The starting design is a 116-residue nanobody, modelled with its CDR loops and a little of its framework against a glutaredoxin domain-containing protein from Pseudomonadota. Every structure and outcome here is computed, and none is measured.

Target sequence: MNAPGAPVSATPLRSLLGLVTAVVVGSAAVQGFQWWSRERLGAQVAAVARPGDIHMIASVTCIYCAAARAWFDENRVPFTECLIERDATCAAKYNALMAPGTPVMLVRGQRLLGFNAQAIADALERRPPLQPQPTT

Starting nanobody, numbered sequentially along the chain: QVQLVESGGGLVQPGGRLRLSCAASGFTTDDIIMQWYRQSPGTERELVAAIILEYDVTDYGDSVKGRFTISRDNAKTTVYLEMNSLKPEDTATYYCSAYADLKNYWGRGTQVTVSS

Co-folded model of the target and the binder:
């Protein structure tokens, strides 16, 4: 019985091992690609972002603000930050934007609610860098 | 001395268009939040639009979103409110406001009337 229809896996263990191996390799490839994509996103943002492009309106107790700060620091993305509890002008900006919560990201003239690294990357691609303003 | 001078108000038919201007002078910082407020008789003052001049970031009240646009000139001395698709409920006195150096500044207001 050597026809293509013959059960090659007279032992179900061999068929199961092949299936398990394919799932493991496929899962590892997906995880590796996702890790690589996240590393590229951080590098992409760091390469494109200029000082003055990203400003975070934050709060002292905001967990997503802490996550954003850590991500910017890890990826060496230039940003500025103000805290609504400690800076009256910061609080005024927050209220003027009528935002439902913190963080509020100001990225090249675009308002983003919350922290989303892909959204920041997209916003940077949509507009050119804010021109470096002569200091005066 | 900080001054805010509004202009561009008037009478317009429903569905019409107006552009308000707020000429600003006397500021010593670029960290300025410019705002448009409106107030109809018997109602509370309502925030209509805001622009954070340093970042050129804008936001709008829900009732005007998609119809009104706030902008500024290149010299950052005049802020505009472009009002499209005007409705009778947009009838109000429109005030230009600025927040800078921990102070609020207000213009005298300009009347916008939308009626057939």
């Amino acid at each position: 019985m050597n026809a293509p229809g013959a059960p090659v896996s007279a032992t179900p263990l061999r068929s199961l091992l092949g299936l398990v191996t394919a799932v493991v390799v496929g899962s590892a490839a997906v995880q590796g690609f996702q890790w690589w994509s996240r590393e590229r996103l951080g590098a992409q943002v760091a390469a494109v972002a200029r000082p003055g492009d990203i400003h975070m309106i934050a709060s002292v107790t905001c967990i997503y603000c802490a996550a954003a700060r850590a991500w910017f620091d890890e990826n060496r993305v230039p940003f500025t930050e103000c805290l609504i509890e400690r800076d009256a002008t910061c609080a005024a900006k927050y209220n003027a934007l009528m935002a439902p919560g913190t963080p509020v990201m100001l990225v090249r003239g675009q308002r983003l609610l919350g922290f989303n690294a892909q959204a920041i990357a997209d916003a940077l691609e949509r507009r050119p860098p804010l021109q470096p303003q002569p200091t005066t | 001395q900080v001054q805010l001078v509004e202009s561009g108000g008037g009478l317009v038919q429903p569905g019409g268009r107006l552009r308000l201007s707020c000429a600003a002078s006397g500021f010593t910082t670029d960290d300025i939040i410019m705002q448009w407020y409106r107030q109809s008789p018997g109602t509370e003052r309502e925030l209509v639009a805001a622009i954070i001049l340093e970042y050129d970031v804008t936001d709008y009240g829900d009732s005007v979103k998609g119809r009104f646009t706030i902008s500024r000139d290149n010299a950052k001395t005049t802020v505009y409110l472009e009002m499209n698709s005007l409705k009778p409920e947009d009838t109000a006195t429109y005030y230009c406001s600025a927040y800078a150096d921990l102070k609020n500044y207000w213009g005298r207001g300009t009347q916008v009337t939308v009626s057939s």

The binder's Ile33, Ala50, Ile52 and Tyr99 lie along a target helix spanning Thr89 to Leu97. In CDR2, Tyr55 and Val57 reach the target's strands, while framework Leu47 touches target Met98. Binder Asp31 and Asp59 form salt bridges with target Lys93 and Arg111, respectively. Each design edits the baseline, the best so far.

What does Asp31→Trp do in CDR1? Predicted affinity is far lower, and no reliable pose emerges. A bulky, neutral ring cannot keep the aspartate's salt bridge to target Lys93, which may explain the loss.

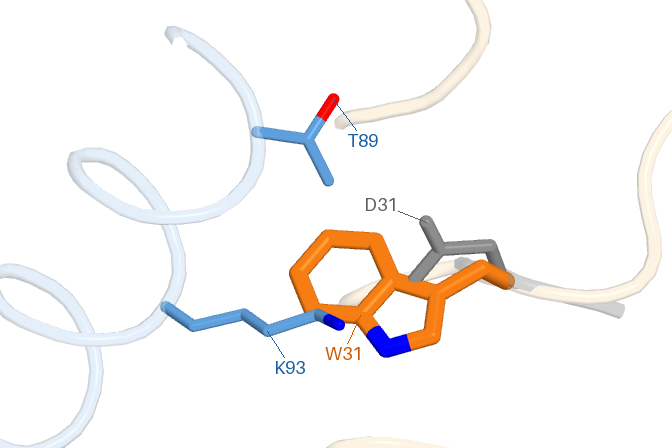
Asp31→Trp on the baseline pose near target Thr89 and Lys93, with the old side chain gray, the new one orange and target residues blue. These views use one predicted model apiece and draw its polar contacts as dashes; the description keeps to bonds found in a majority of the models.

How do Glu54→Leu and Tyr55→Thr fare in CDR2? The design scores far below the baseline, with no dependable placement. Glu54 only grazes target Lys93, but Tyr55 hydrogen-bonds to target His55 and rests against Leu106. Threonine may be too short for that role.

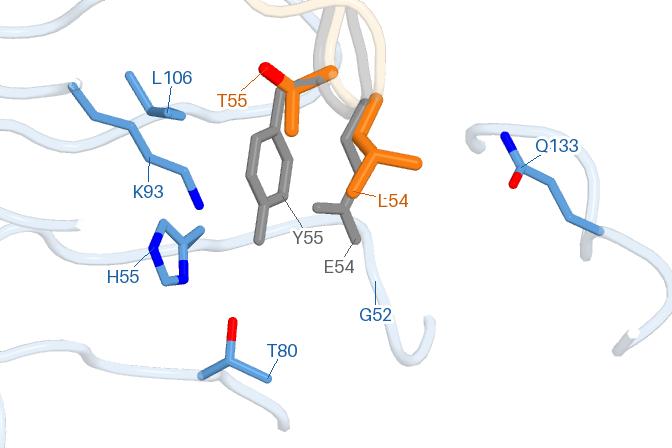
Glu54→Leu and Tyr55→Thr on the baseline pose, near target His55, Lys93 and Leu106.

What about Tyr55→Glu with Val57→Asn? The pair is predicted to weaken binding greatly, leaving the pose uncertain. It removes the ring beside target His55 and puts a polar amide where valine meets target Leu106, Gly109 and Arg111. Either edit could be responsible.

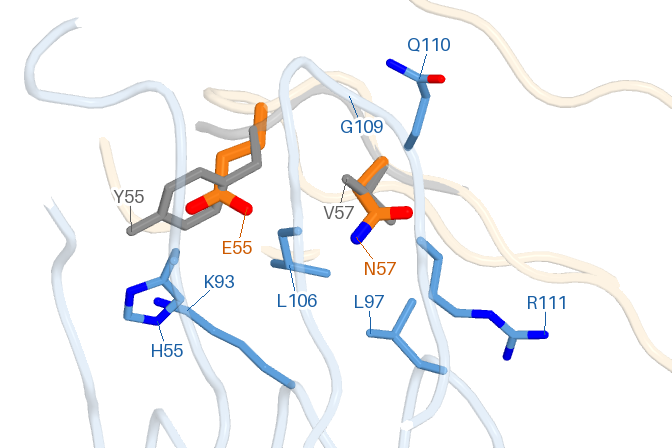
Tyr55→Glu and Val57→Asn on the baseline pose, near target His55, Leu106 and Arg111.

What follows from Asp31→Tyr, Thr58→Trp and Asp59→Arg? The predicted effect is strongly negative, with no trustworthy pose. Both starting salt bridges lose their acid, and a large ring replaces a threonine that just brushes target Leu97. Arginine could also repel target Arg111.

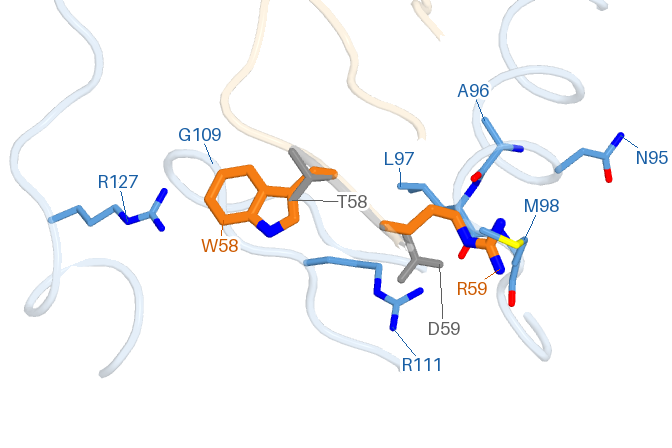
Thr58→Trp and Asp59→Arg on the baseline pose, near target Leu97, Met98 and Arg111.

And Asp59→Pro in CDR2 with Leu102→Val in CDR3? Predicted affinity is far higher, and this becomes the baseline. Proline gives up the bridge to target Arg111 but stays against Leu97 and Met98, while binder Leu47 gains contact with target Ala96. Valine, like leucine, only skims target Ala88 and Thr89. A nonpolar ring plausibly suits its greasy neighbors, though neither edit is tested alone.

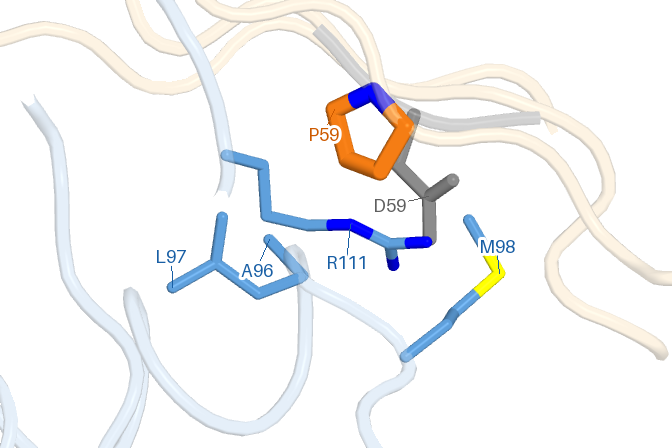
Asp59→Pro beside target Ala96, Leu97, Met98 and Arg111.

Where do Asp56→Asn and Pro59→Arg lead? This design scores well below the baseline. Position 56 stays marginal at target Gly109, but the arginine brings its positive charge close to target Arg111, a likely repulsion. Binder Tyr55 gains a backbone hydrogen bond to target Gly109, yet Leu47 and Ala50 leave target Ala96, and Glu54 loses a salt bridge that it makes to target Lys93 in the baseline.

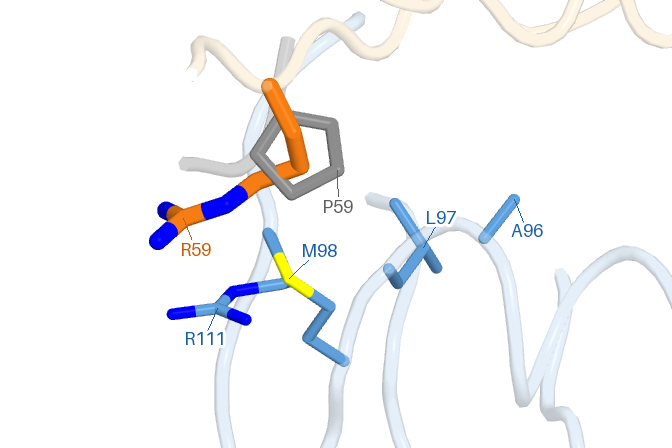
Pro59→Arg beside target Leu97, Met98 and Arg111.

What happens with Tyr99→Thr in CDR3? The predicted effect is about neutral, so the baseline stays. Tyrosine covers target Thr89 and Ala92, whereas threonine hardly reaches Ala92. Binder Val102 settles against target Ala88, perhaps compensating.

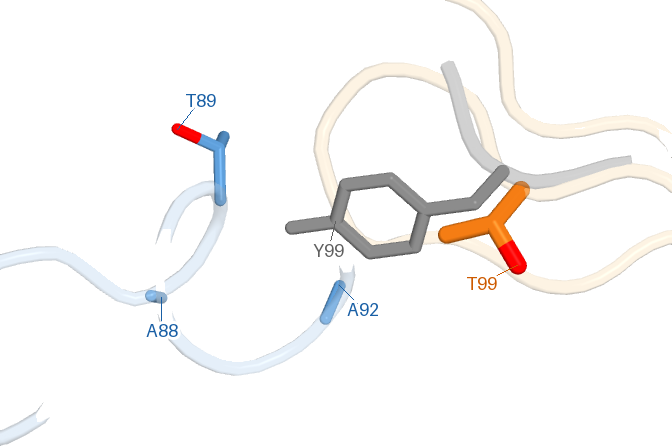
Tyr99→Thr beside target Ala88, Thr89 and Ala92.

How does Ile33→Thr compare in CDR1? It is predicted to weaken binding. Isoleucine nestles against target Ala92 and Lys93, while the smaller, more polar threonine only brushes Lys93 and Ala96. Lost nonpolar contact is the likely cost.

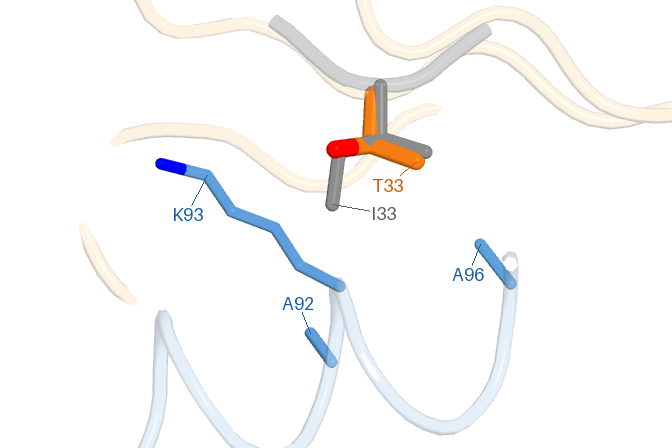
Ile33→Thr beside target Ala92, Lys93 and Ala96.

What comes of Ile52→Leu with Tyr99→Glu? Predicted affinity is much lower. The binder relocates: position 52 trades target Lys93 and Leu97 for Ile63, Tyr64 and Ala67, and position 99 leaves target Thr89 and Ala92 to graze that same patch. Which edit drives the move is unclear.

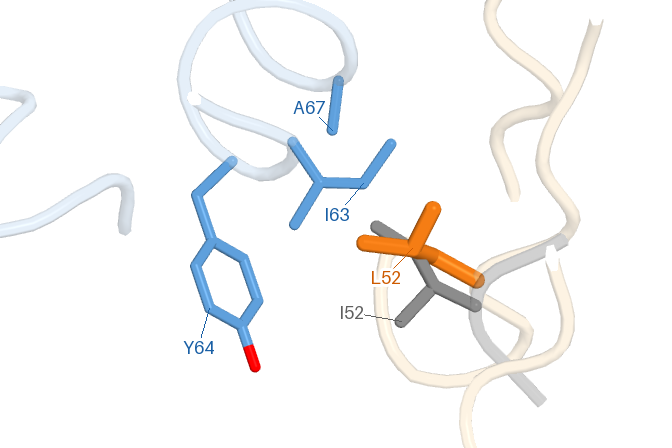
Ile52→Leu with the old binder laid onto the new pose, near target Ile63, Tyr64 and Ala67.

How do Ile32→Val, Ile52→Phe and Tyr99→Thr combine? They score far below the baseline and give no convincing pose. Ile32 has no steady target contact, Ile52 lies against target Lys93 and Leu97, and Tyr99→Thr alone is neutral. The contacts do not single out a cause.

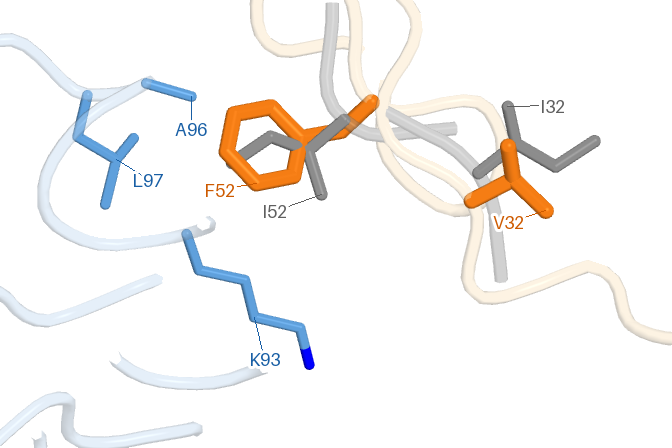
Ile32→Val and Ile52→Phe, with target Lys93, Ala96 and Leu97.

What does Tyr99→Arg bring? The predicted effect is negative. Arginine keeps contact with target Ala92 but not Thr89. Since threonine also gives up Thr89 without penalty, the charge or flexible length of arginine may be the problem.

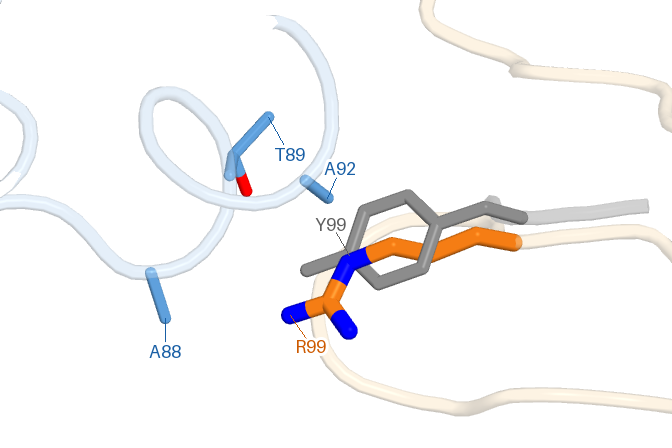
Tyr99→Arg beside target Ala88, Thr89 and Ala92.

What of Ile52→Phe, Tyr55→Glu and Tyr99→Thr together? The design scores above the baseline and replaces it. The pose shifts, and phenylalanine adds target Ala96 and Leu106 to the Lys93 and Leu97 that isoleucine touches. Glu55 stays against target His55 and Leu106 and takes over the Lys93 salt bridge from binder Glu54. Thr99 meets target Ala88 and Ala92, while binder Asp31 comes near the like-charged target Asp87. Broader packing and the new bridge may account for the gain. All three edits also appear in much poorer designs, so context seems to matter.

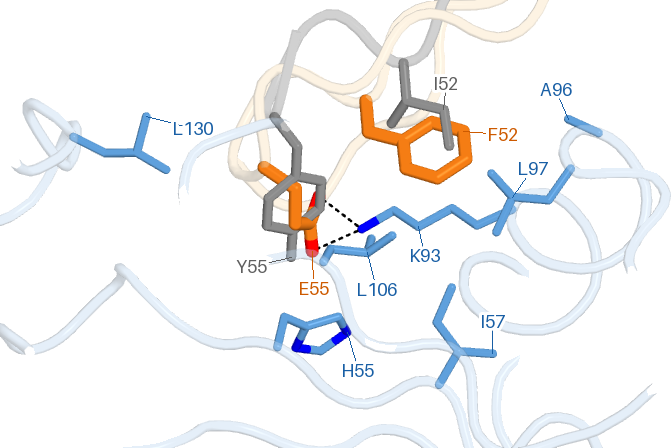
Ile52→Phe and Tyr55→Glu among target His55, Lys93, Ala96, Leu97 and Leu106.

How does Glu54→Leu fare by itself on this baseline? Predicted affinity is higher, and the edit is carried forward. Both side chains merely graze target Leu130, so contacts do not explain the gain. Shedding an unpaired charge next to binder Glu55 might help.

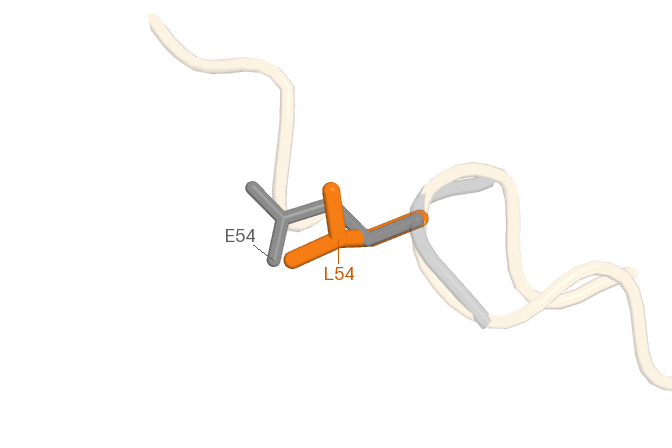
Glu54→Leu, with no target residue close enough to be drawn.

What is the effect of Ala50→Val in CDR2? It is predicted to weaken binding sharply. Alanine lightly touches target Ala96, but valine holds no steady contact. Binder Leu47, Pro59 and Thr99 lose their packing on target Ala96, Leu97 and Ala92, respectively, although Ile33 gains target Thr89. The branched side chain may disturb the fit along the helix.

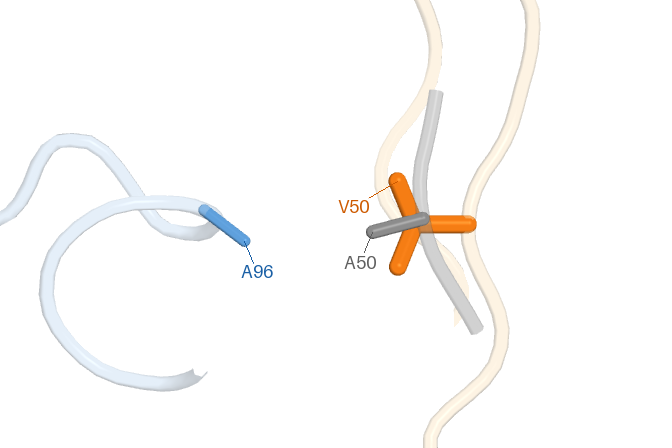
Ala50→Val beside target Ala96.

And Asp101→Glu in CDR3? Predicted affinity is essentially unchanged, and the baseline stands. Both versions make a backbone hydrogen bond with target Thr89, which plausibly makes side-chain length unimportant.

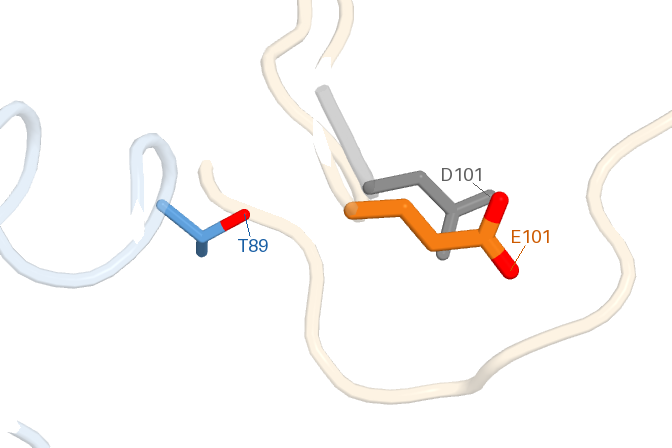
Asp101→Glu beside target Thr89.

What happens with Phe52→Asp, Pro59→Glu and Asp101→Met? The predicted effect is heavily negative, and no pose is credible. Acids replace two nonpolar residues that cover target Ala96 and Leu97, where burying charge is probably costly. The edit at 101, which bonds to target Thr89, cannot be judged separately.

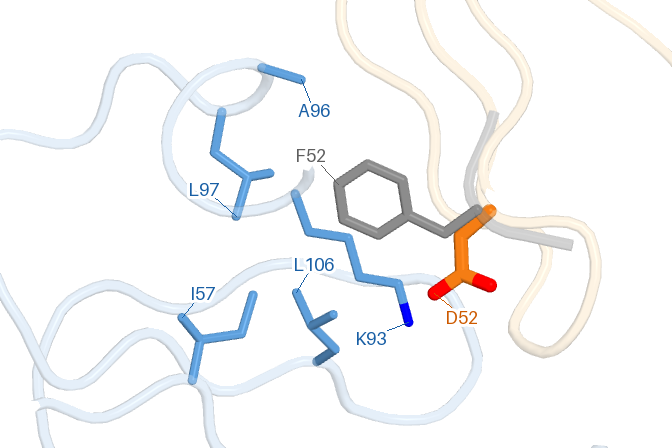
Phe52→Asp on the baseline pose, among target Lys93, Ala96, Leu97 and Leu106.

How do Asp31→Asn and Val57→Leu turn out? The design scores far below the baseline. Asparagine removes the like-charge pairing with target Asp87 but reduces the Lys93 salt bridge to a hydrogen bond. Leucine keeps target Gly109 but leaves Leu106 for Gln110 and Arg111. Either loss could matter.

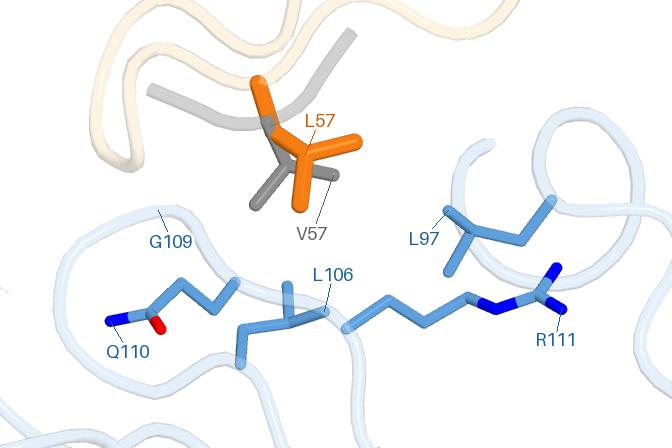
Val57→Leu among target Leu106, Gly109, Gln110 and Arg111.

The best design overall carries Ile52→Phe, Glu54→Leu, Tyr55→Glu, Asp59→Pro, Tyr99→Thr and Leu102→Val. Its interface is confidently modelled, and its predicted affinity is far higher than that of the start.

Final sequence: QVQLVESGGGLVQPGGRLRLSCAASGFTTDDIIMQWYRQSPGTERELVAAIFLLEDVTPYGDSVKGRFTISRDNAKTTVYLEMNSLKPEDTATYYCSATADVKNYWGRGTQVTVSS

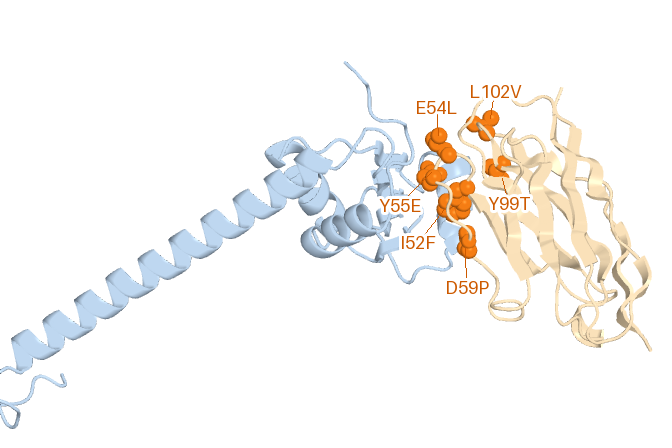
The final complex, with the target pale blue, the binder pale orange and side chains that differ from the start as orange spheres.

The predictions favor nonpolar cover over target Ala92, Ala96, Leu97 and Leu106, with acids reaching target Lys93. In the binder, that means Ile33, Leu47, Phe52, Val57 and Pro59 for packing, and Asp31 and Glu55 for salt bridges, though Phe52, Glu55 and Pro59 are supported only in combination with other edits. Binder positions 58 and 101 add backbone hydrogen bonds to target Arg111 and Thr89. Position 50 does better as alanine than valine, position 54 prefers leucine once Glu55 is present, and position 99 accepts tyrosine or threonine. The predictions disfavor a smaller polar residue at 33 and arginine at 99, along with designs that remove the acid at 31, replace Val57, or put an acid at 52 or arginine at 59.